# Mutating a nanobody against maltose O-acetyltransferase

The target was maltose O-acetyltransferase from Streptococcus mitis: MISEYQKMIAGEVYRPSDPELRALAQASRQKQSAFNKEEDPLKWAEIIKDWFGSTGQNLYINPRLVVNYGVNIHLGENFYSNWNLTMLDVCPIRIGDNAMIGPNCQFLTPLHPLDPQERNSASLLLSEIISGLEEVSLSFLE

The starting binder was this nanobody, numbered sequentially along its chain: DVQLQESGGGLVQAGGSLRLSCAASGSVFSFFAMGWWRQAPGKEREFVARINRNGNPYLADSVKGRFTISIDSAENTLALQMNRLKPEDTAVYYCFADRNDRYWGQGTQVTVSS

Folding the sequences together gives this model.
């Protein structure tokens, strides 16, 4: 049995309305809201460690943070990000050790096609550059 | 090469409890996630619960507050504690585990009588 989660992380056509994916997305919205409302910087890393697929021990992410799921994000040791990080982790995002990310950076995996009835023509993105990288610092400076 | 075996199914009266277990060949910590789906006769498969390697659980709305998913590291098993069971929970329950692919068990029958 091929699940919609397996299709999603593989970059294949999938249904975001699938109950497993809805549960993951709902949890992500709750974690994202909690992180972005948290005023104590000492608690920011705790929320991320309890949410992302994996991280190193030392990490620092400035709010605001926008992600799809969080659970598909894997960070190396000593990850630092300035404000307004966006990580659209429909496919896995893997970032190596010692990444230092400037403000307003975006890591975009494909908004890969929904089943044909749900497809949005503006959602075509290329995933190979981002989801295939094993150890890379990526930044999108504005 | 990944083998999953469910146990703990059976017949229970409404309001009762059951605990399902899923044993895996190899360490349960070798998987990114484990979980449960179920299928009632004549119905589509339904997501029940998932737990990621970091211990965070994700439950379907229909079972929140009644079911608890956990990893038992001492027994090397995935568990699903099912409380306040309803006839609507009657189904075959399938364990899954994610690594390079999603692996499935053969299923265990849970029957809740009214």
């Amino acid at each position: 049995m091929i699940s919609e989660y397996q299709k999603m992380i593989a970059g294949e056509v999938y249904r975001p309305s699938d109950p497993e994916l809805r549960a993951l997305a709902q949890a992500s919205r709750q974690k994202q809201s909690a992180f972005n409302k948290e005023e104590d910087p000492l608690k920011w890393a705790e929320i991320i460690k309890d949410w992302f697929g994996s991280t190193g021990q030392n990490l620092y992410i400035n709010p605001r943070l926008v992600v799809n799921y969080g659970v598909n994000i894997h960070l190396g040791e000593n990850f630092y990000s300035n404000w307004n990080l966006t990580m659209l982790d429909v496919c896995p995002i893997r970032i190596g050790d010692n990444a230092m990310i400037g403000p307003n950076c975006q890591f975009l995996t494909p908004l890969h096609p929904l089943d044909p009835q749900e497809r949005n023509s503006a959602s075509l993105l290329l995933s190979e550059i981002i989801s295939g990288l094993e150890e890379v610092s990526l930044s999108f400076l504005e | 090469d990944v083998q999953l075996q469910e146990s703990g199914g059976g017949l229970v009266q409404a309001g009762g409890s059951l605990r399902l277990s899923c044993a895996a060949s190899g360490s349960v910590f070798s998987f990114f996630a484990m979980g449960w789906w179920r299928q009632a006769p004549g119905k589509e498969r339904e997501f029940v619960a998932r737990i990621n390697r970091n211990g965070n659980p994700y439950l379907a709305d229909s079972v929140k507050g009644r079911f608890t998913i956990s990893i038992d590291s001492a027994e090397n098993t995935l568990a699903l504690q099912m409380n306040r069971l309803k006839p609507e929970d009657t189904a075959v329950y399938y364990c899954f585990a994610d690594r390079n692919d999603r692996y499935w068990g053969q299923g265990t029958q849970v029957t809740v009588s009214s």

Every structure and binding outcome described here was predicted by computer, and none was measured.

Mutant 1. F29S+N52M+Y58F was made in the starting design, the first reference. The binder's F29, in CDR1, had no consistent target contact; in CDR2, N52 grazed target V71 and Y58 lay against target A23, L24 and A27. The combination was predicted to impair binding and was dropped. No reliable bound pose emerged, so the loss could not be traced to any one mutation.

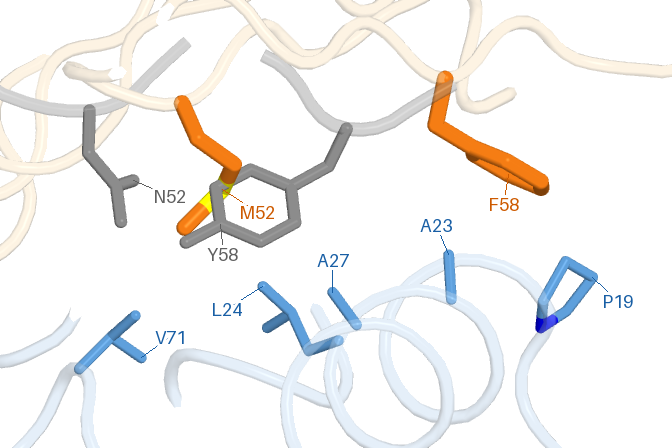
Y58F and N52M are shown with target P19, A23, L24, A27 and V71, with old side chains in gray, new ones in orange and target residues in blue. Each close-up shows one of several predicted models, with close polar atoms joined by dashes; a bond that most other predictions lack is treated as absent in the text.

Mutant 2. P57T+F96P changed a CDR2 proline with no lasting target contact and a CDR3 phenylalanine that brushed target E20. The pair was predicted to impair binding, and the reference stayed. The complex was too uncertain to show new contacts. Proline restricts the backbone, so either removing or adding one might have reshaped a loop.

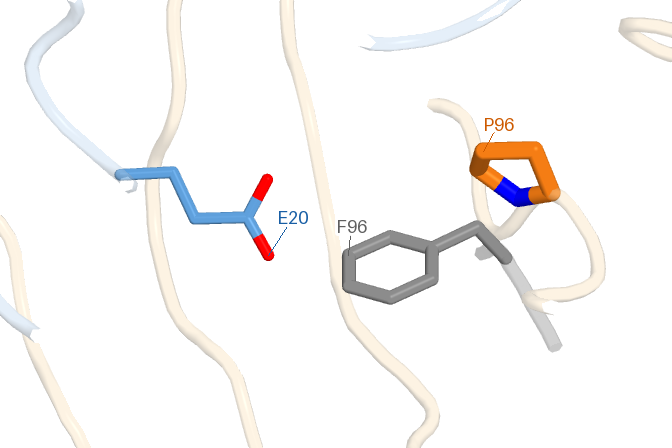
F96P is shown beside target E20.

Mutant 3. L59P+D101E altered L59 in CDR2, which lightly touched target A23, and D101 in CDR3, which hydrogen-bonded to target Q6. This mutant was predicted to improve binding and became the reference. P59 kept the light contact with target A23, while E101 only grazed target Q6. The contacts did not explain the gain, since a hydrogen bond had disappeared.

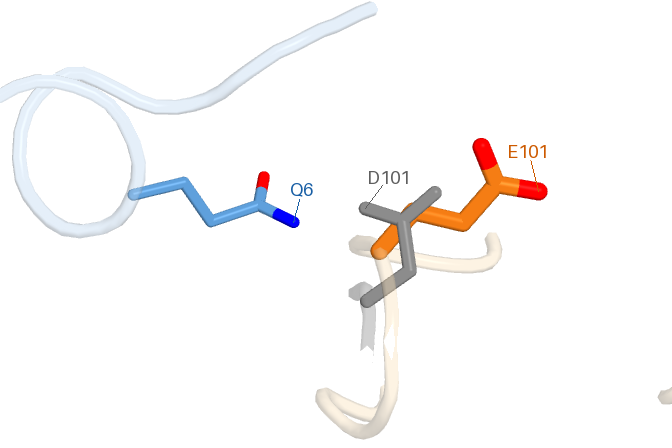
D101E is shown beside target Q6.

Mutant 4. N52M+R99K replaced the asparagine that skimmed target V71 and a CDR3 arginine without a regular partner on the target. Binding was predicted to be greatly impaired, and neither mutation was kept. There was no dependable pose to inspect. R99K preserved the charge, whereas N52M exchanged a small polar group for a longer nonpolar one, but this pair could not separate their effects.

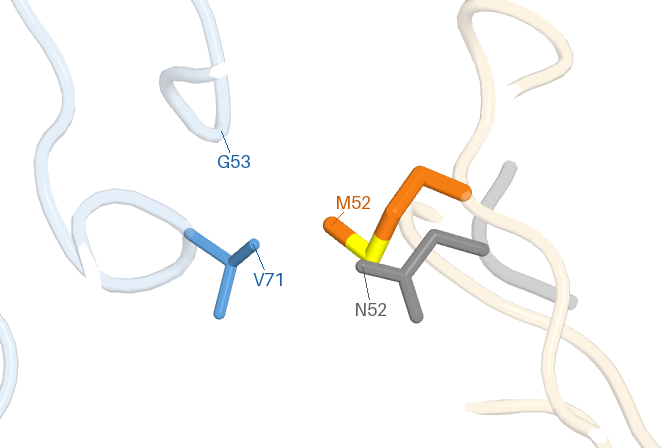
N52M is shown with target G53 and V71.

Mutant 5. P59I+D98Y changed P59, in faint contact with target A23, and CDR3 residue D98, whose negative charge sat near that of target E20. The mutations were predicted to impair binding severely and were discarded. The binder could not be placed with confidence. Any relief of charge repulsion was perhaps outweighed by the bulk of tyrosine or the loss of proline.

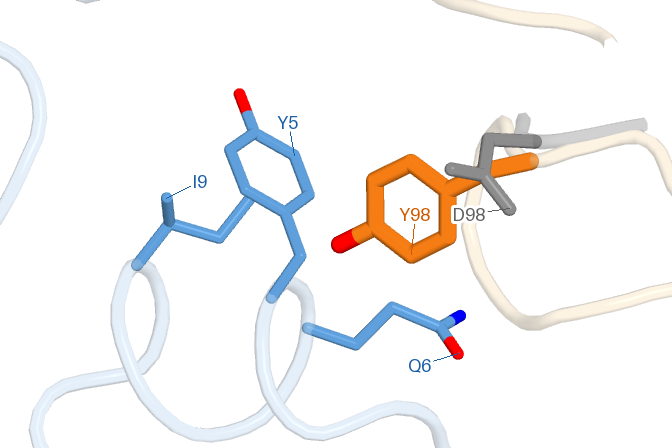
D98Y is laid onto the earlier design's pose, with target Y5, Q6 and I9.

Mutant 6. F96P alone removed the ring that brushed target E20. It was predicted to impair binding sharply, leaving mutant 3 as the reference. No trustworthy pose resulted. In this sequence, CDR3 may have needed the ring's support or been unable to accommodate proline.

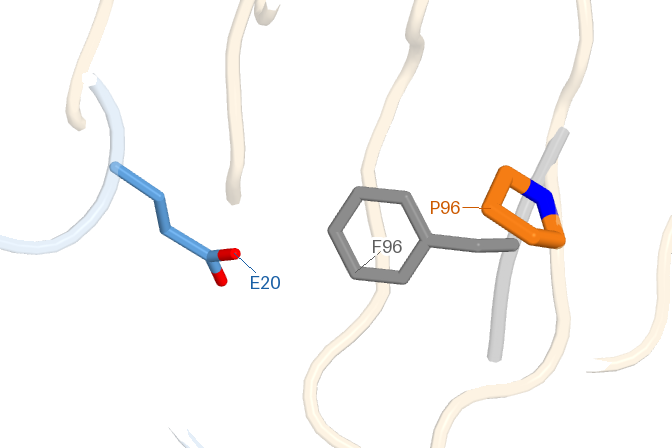
F96P is laid onto the earlier design's pose, beside target E20.

Mutant 7. N52M alone replaced the amide at the edge of target V71. It was predicted to impair binding greatly and was set aside. The pose was again uncertain, so the structural cause was unclear. Still, the result showed that methionine was harmful in this background even without the R99K of mutant 4.

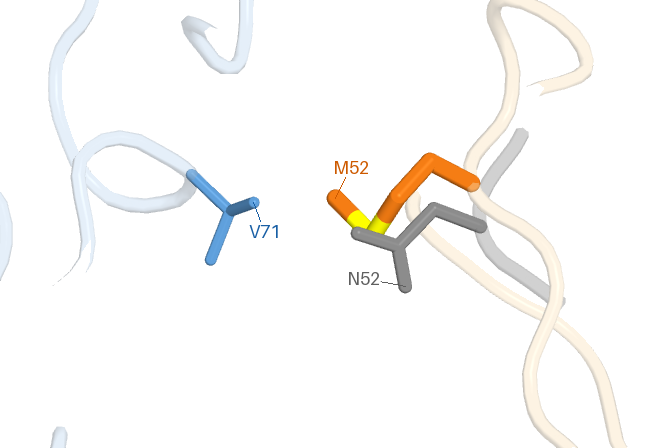
N52M is shown beside target V71.

Mutant 8. N52M+D98E+E101N changed three binder residues: N52 grazed target V71, D98 lay near the like-charged target E20, and E101 brushed target Q6. Together they were predicted to improve binding, and all three entered the reference. M52 packed against target V71, and N101 lightly touched target M1, I2 and Q6. E98 remained near target E20 but now hydrogen-bonded to target S3 and rested against Q6. Elsewhere, binder W37 gained packing and a hydrogen bond with target E20, while binder R50 lost its packing against target E20 and L24. Only D98E+E101N distinguished this sequence from mutant 7, so that pair accounted for the reversal, possibly because the longer glutamate reached partners that aspartate could not.

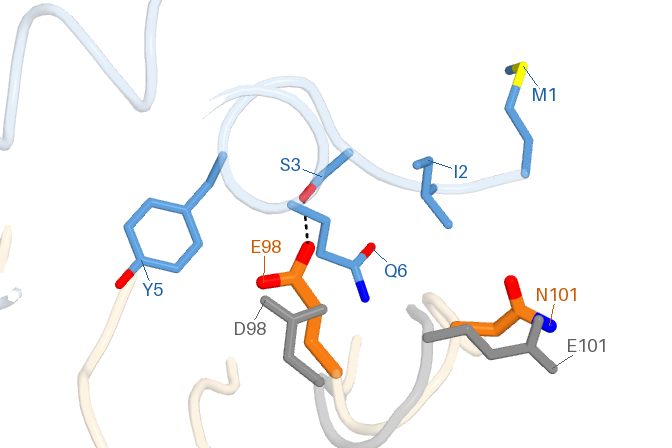
D98E and E101N are shown with target M1, I2, S3, Y5 and Q6.

Mutant 9. Y58N+P59L+E98D replaced the tyrosine lying on target A23, L24 and A27, the proline grazing target A23, and the glutamate engaging target S3 and Q6. The set was predicted to impair binding severely and was rejected. No convincing complex formed in the model. Losing the aromatic surface and shortening the acidic side chain were both plausible causes, though neither was isolated.

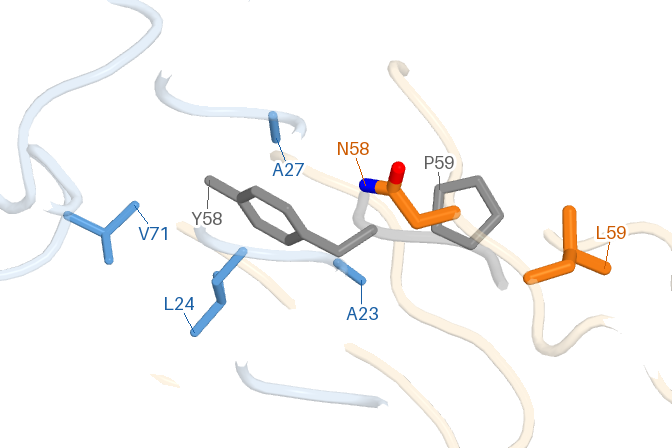
Y58N and P59L are shown with target A23, L24, A27 and V71.

Mutant 10. N100T+N101E changed neighboring CDR3 asparagines, both lightly touching target I2 and Q6, with N101 also reaching target M1. Binding was predicted to be impaired, so mutant 8 remained the reference. T100 and E101 each retained only a faint contact with target Q6. Reduced contact with the target's N-terminus may have contributed, although the lost contacts had been marginal.

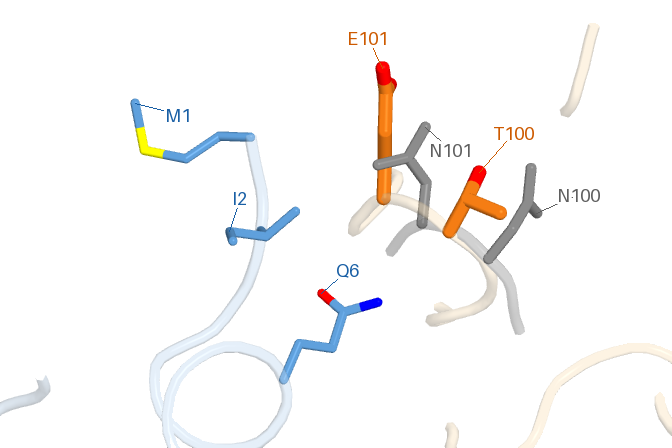
N101E and N100T are shown with target M1, I2 and Q6.

Mutant 11. P57T alone replaced the CDR2 proline that had no steady partner on the target. It was predicted to impair binding greatly and was not retained. T57 had no steady partner either, so direct contacts offered no explanation. Proline may have held the backbone in a shape that positioned its binder neighbors, N56 and Y58, against the target.

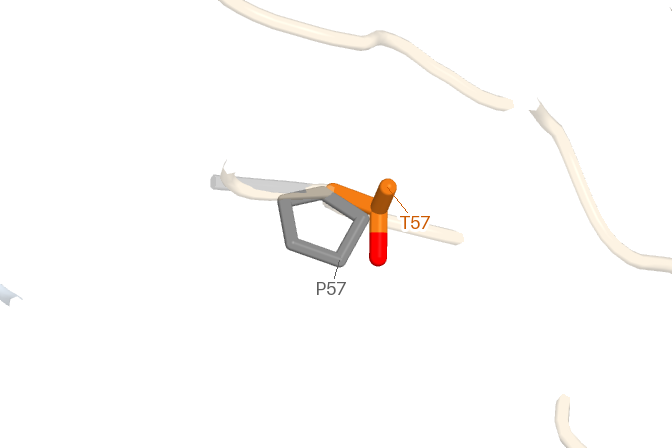
P57T is shown with no target residue close enough to be drawn.

Mutant 12. Y58W enlarged the aromatic side chain resting on target A23, L24 and A27. This single mutation was predicted to impair binding sharply, and tyrosine stayed. The mutant had no reliable pose. Tryptophan is also suited to nonpolar surfaces, so the loss suggested that this helical patch required a particular size or shape of ring.

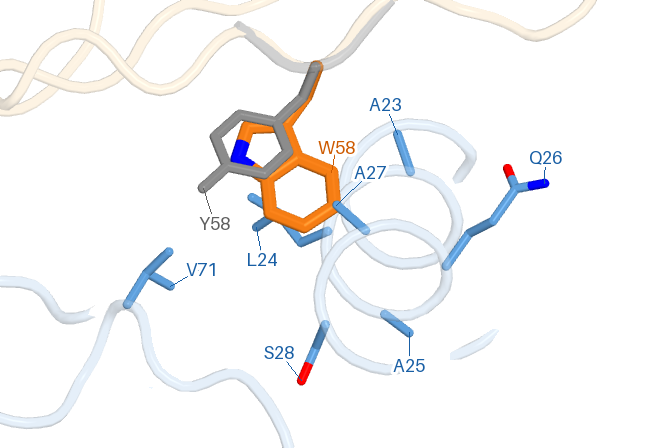
Y58W is laid onto the earlier design's pose, with target A23, L24, A25, Q26, A27, S28 and V71.

Mutant 13. R50Y+N54Y+N101S altered two loops. In CDR2, R50 formed a salt bridge with target E20 and leaned on target Y5, while N54 hydrogen-bonded to the backbone of target F52; in CDR3, N101 skimmed target M1, I2 and Q6. The combination was predicted to impair binding severely and was dropped. Its contacts could not be assigned. Tyrosine could not supply arginine's positive charge, making loss of the salt bridge a likely contributor, but the other mutations may also have mattered.

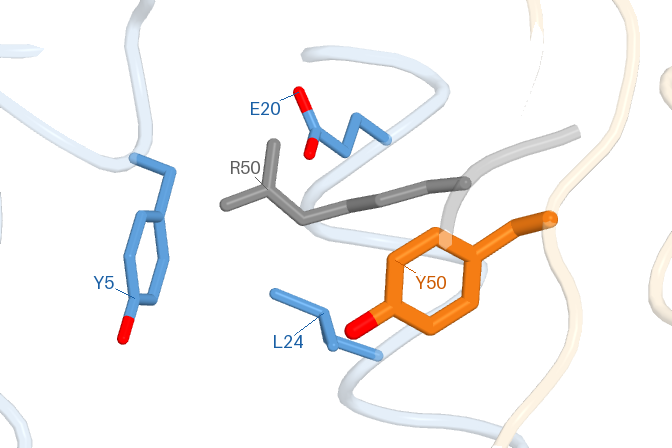
R50Y is shown with target Y5, E20 and L24.

Mutant 14. F32E+N101E replaced a CDR1 phenylalanine packed against target Y5 and Q6, and the asparagine brushing target M1, I2 and Q6. The pair was predicted to improve binding and gave the new reference. E32 only grazed target I9, and E101 lightly touched target M1 and Q6, but binder Y58 gained packing against target V71. Because the mutated residues themselves lost contact, a shift in how the binder sat may have been responsible. N101E had also appeared in the unfavorable mutant 10, but with a different partner, so neither mutation could take sole credit.

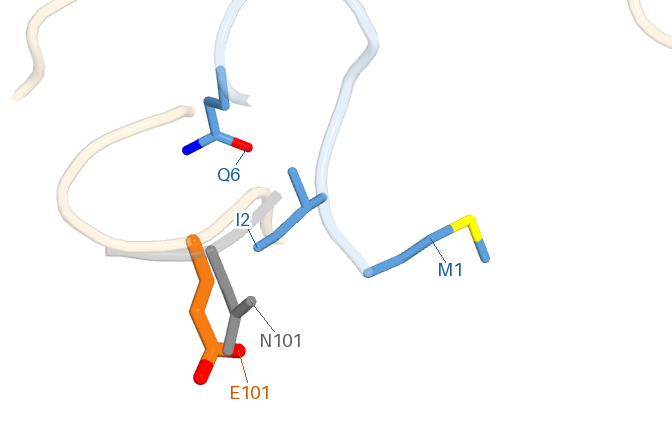
N101E is shown with target M1, I2 and Q6.

Mutant 15. F96P was made in this reference, where F96 packed against target E20. The mutation was predicted to improve binding and was carried forward. P96 made no consistent target contact, but binder F47 gained packing on target A23, and binder R50 regained it on target E20. Meanwhile, binder W37 lost its packing on target P19 and its hydrogen bond to target E20, and binder M52 no longer packed against target V71. Removing the ring may have let the interface settle differently. The same mutation had been strongly unfavorable in mutant 6, so its benefit apparently depended on one or more of F32E, N52M and D98E, all acquired since.

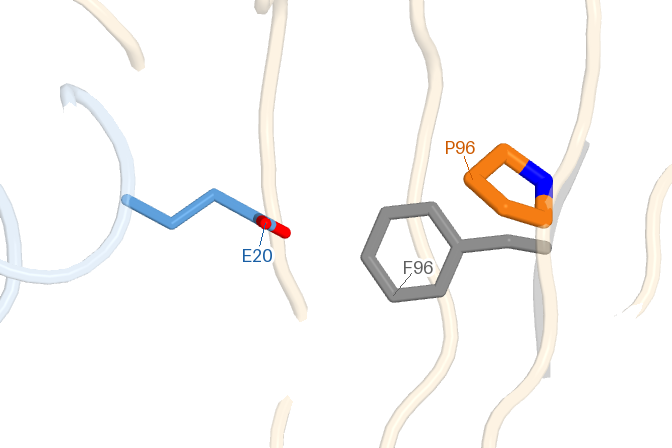
F96P is shown beside target E20.

Mutant 16. M52N+Y58D+E101D changed M52, now resting on target Y5 and L24; Y58, covering target A23, L24, A27 and V71; and E101, now hydrogen-bonded to the backbone of target M1. Binding was predicted to be greatly impaired, and the reference stood. No credible pose was obtained. Two small polar side chains probably suited the nonpolar patch poorly, and the shorter acid at position 101 may have lacked reach.

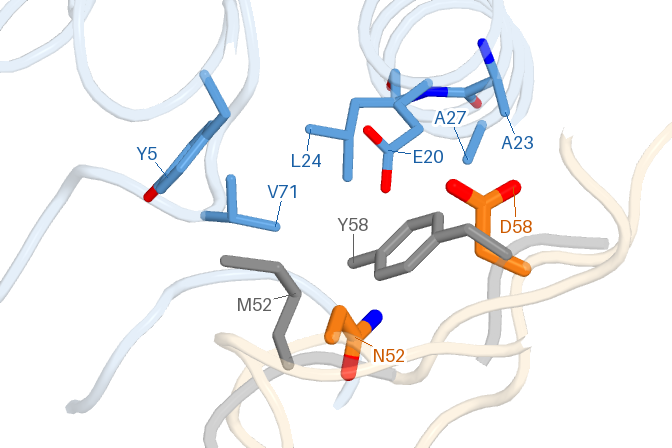
Y58D and M52N are laid onto the earlier design's pose, with target Y5, E20, A23, L24, A27 and V71.

The best design overall was mutant 15, carrying F32E+N52M+L59P+F96P+D98E+D101E. Together these mutations were predicted to improve binding greatly over the start, and the interface was modelled with confidence.

Its sequence was: DVQLQESGGGLVQAGGSLRLSCAASGSVFSFEAMGWWRQAPGKEREFVARIMRNGNPYPADSVKGRFTISIDSAENTLALQMNRLKPEDTAVYYCPAERNERYWGQGTQVTVSS

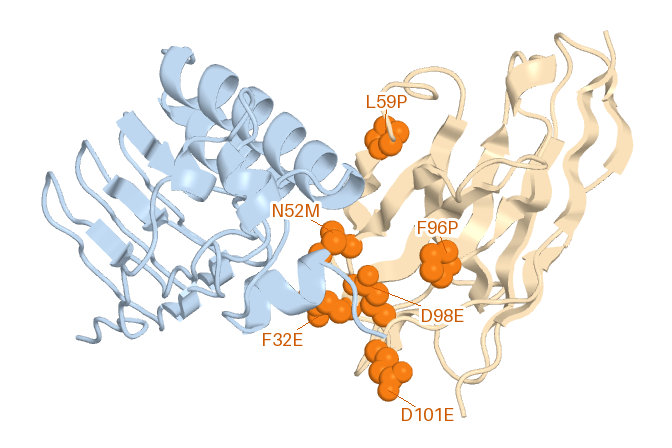
The whole final complex is shown with the target in pale blue, the binder in pale orange and the side chains that differ from the start as orange spheres.

The predictions favored a binder that covered the target's nonpolar patch with well-fitted side chains. Binder Y58 lay across target A23, L24, A27 and V71, binder M52 met target Y5 and L24, and framework residue F47 rested on target P19, E20 and A23. Every mutant that replaced Y58 fared worse, although only tryptophan was tested alone. Around target E20, the favored design supplied positive charge through salt bridges from binder R50 and R102, with binder W37 packed alongside.

Elsewhere the predictions favored polar side chains able to reach hydrogen-bond partners. Binder N54 and N56 bonded to the backbone of target F52 and D50, respectively. In CDR3, E98 bonded to target S3 and E101 to the backbone of target M1, while the backbones of binder R99 and R102 engaged target Q6 and M1. The like charges of binder E98 and target E20 were tolerated.

The predictions argued against replacing binder Y58 or P57, even though the proline made no steady contact, and less directly against removing the charge of R50. They favored M52 and P96 only in suitable company: each was strongly unfavorable alone in an earlier background, yet both belonged to the design with the best predicted binding.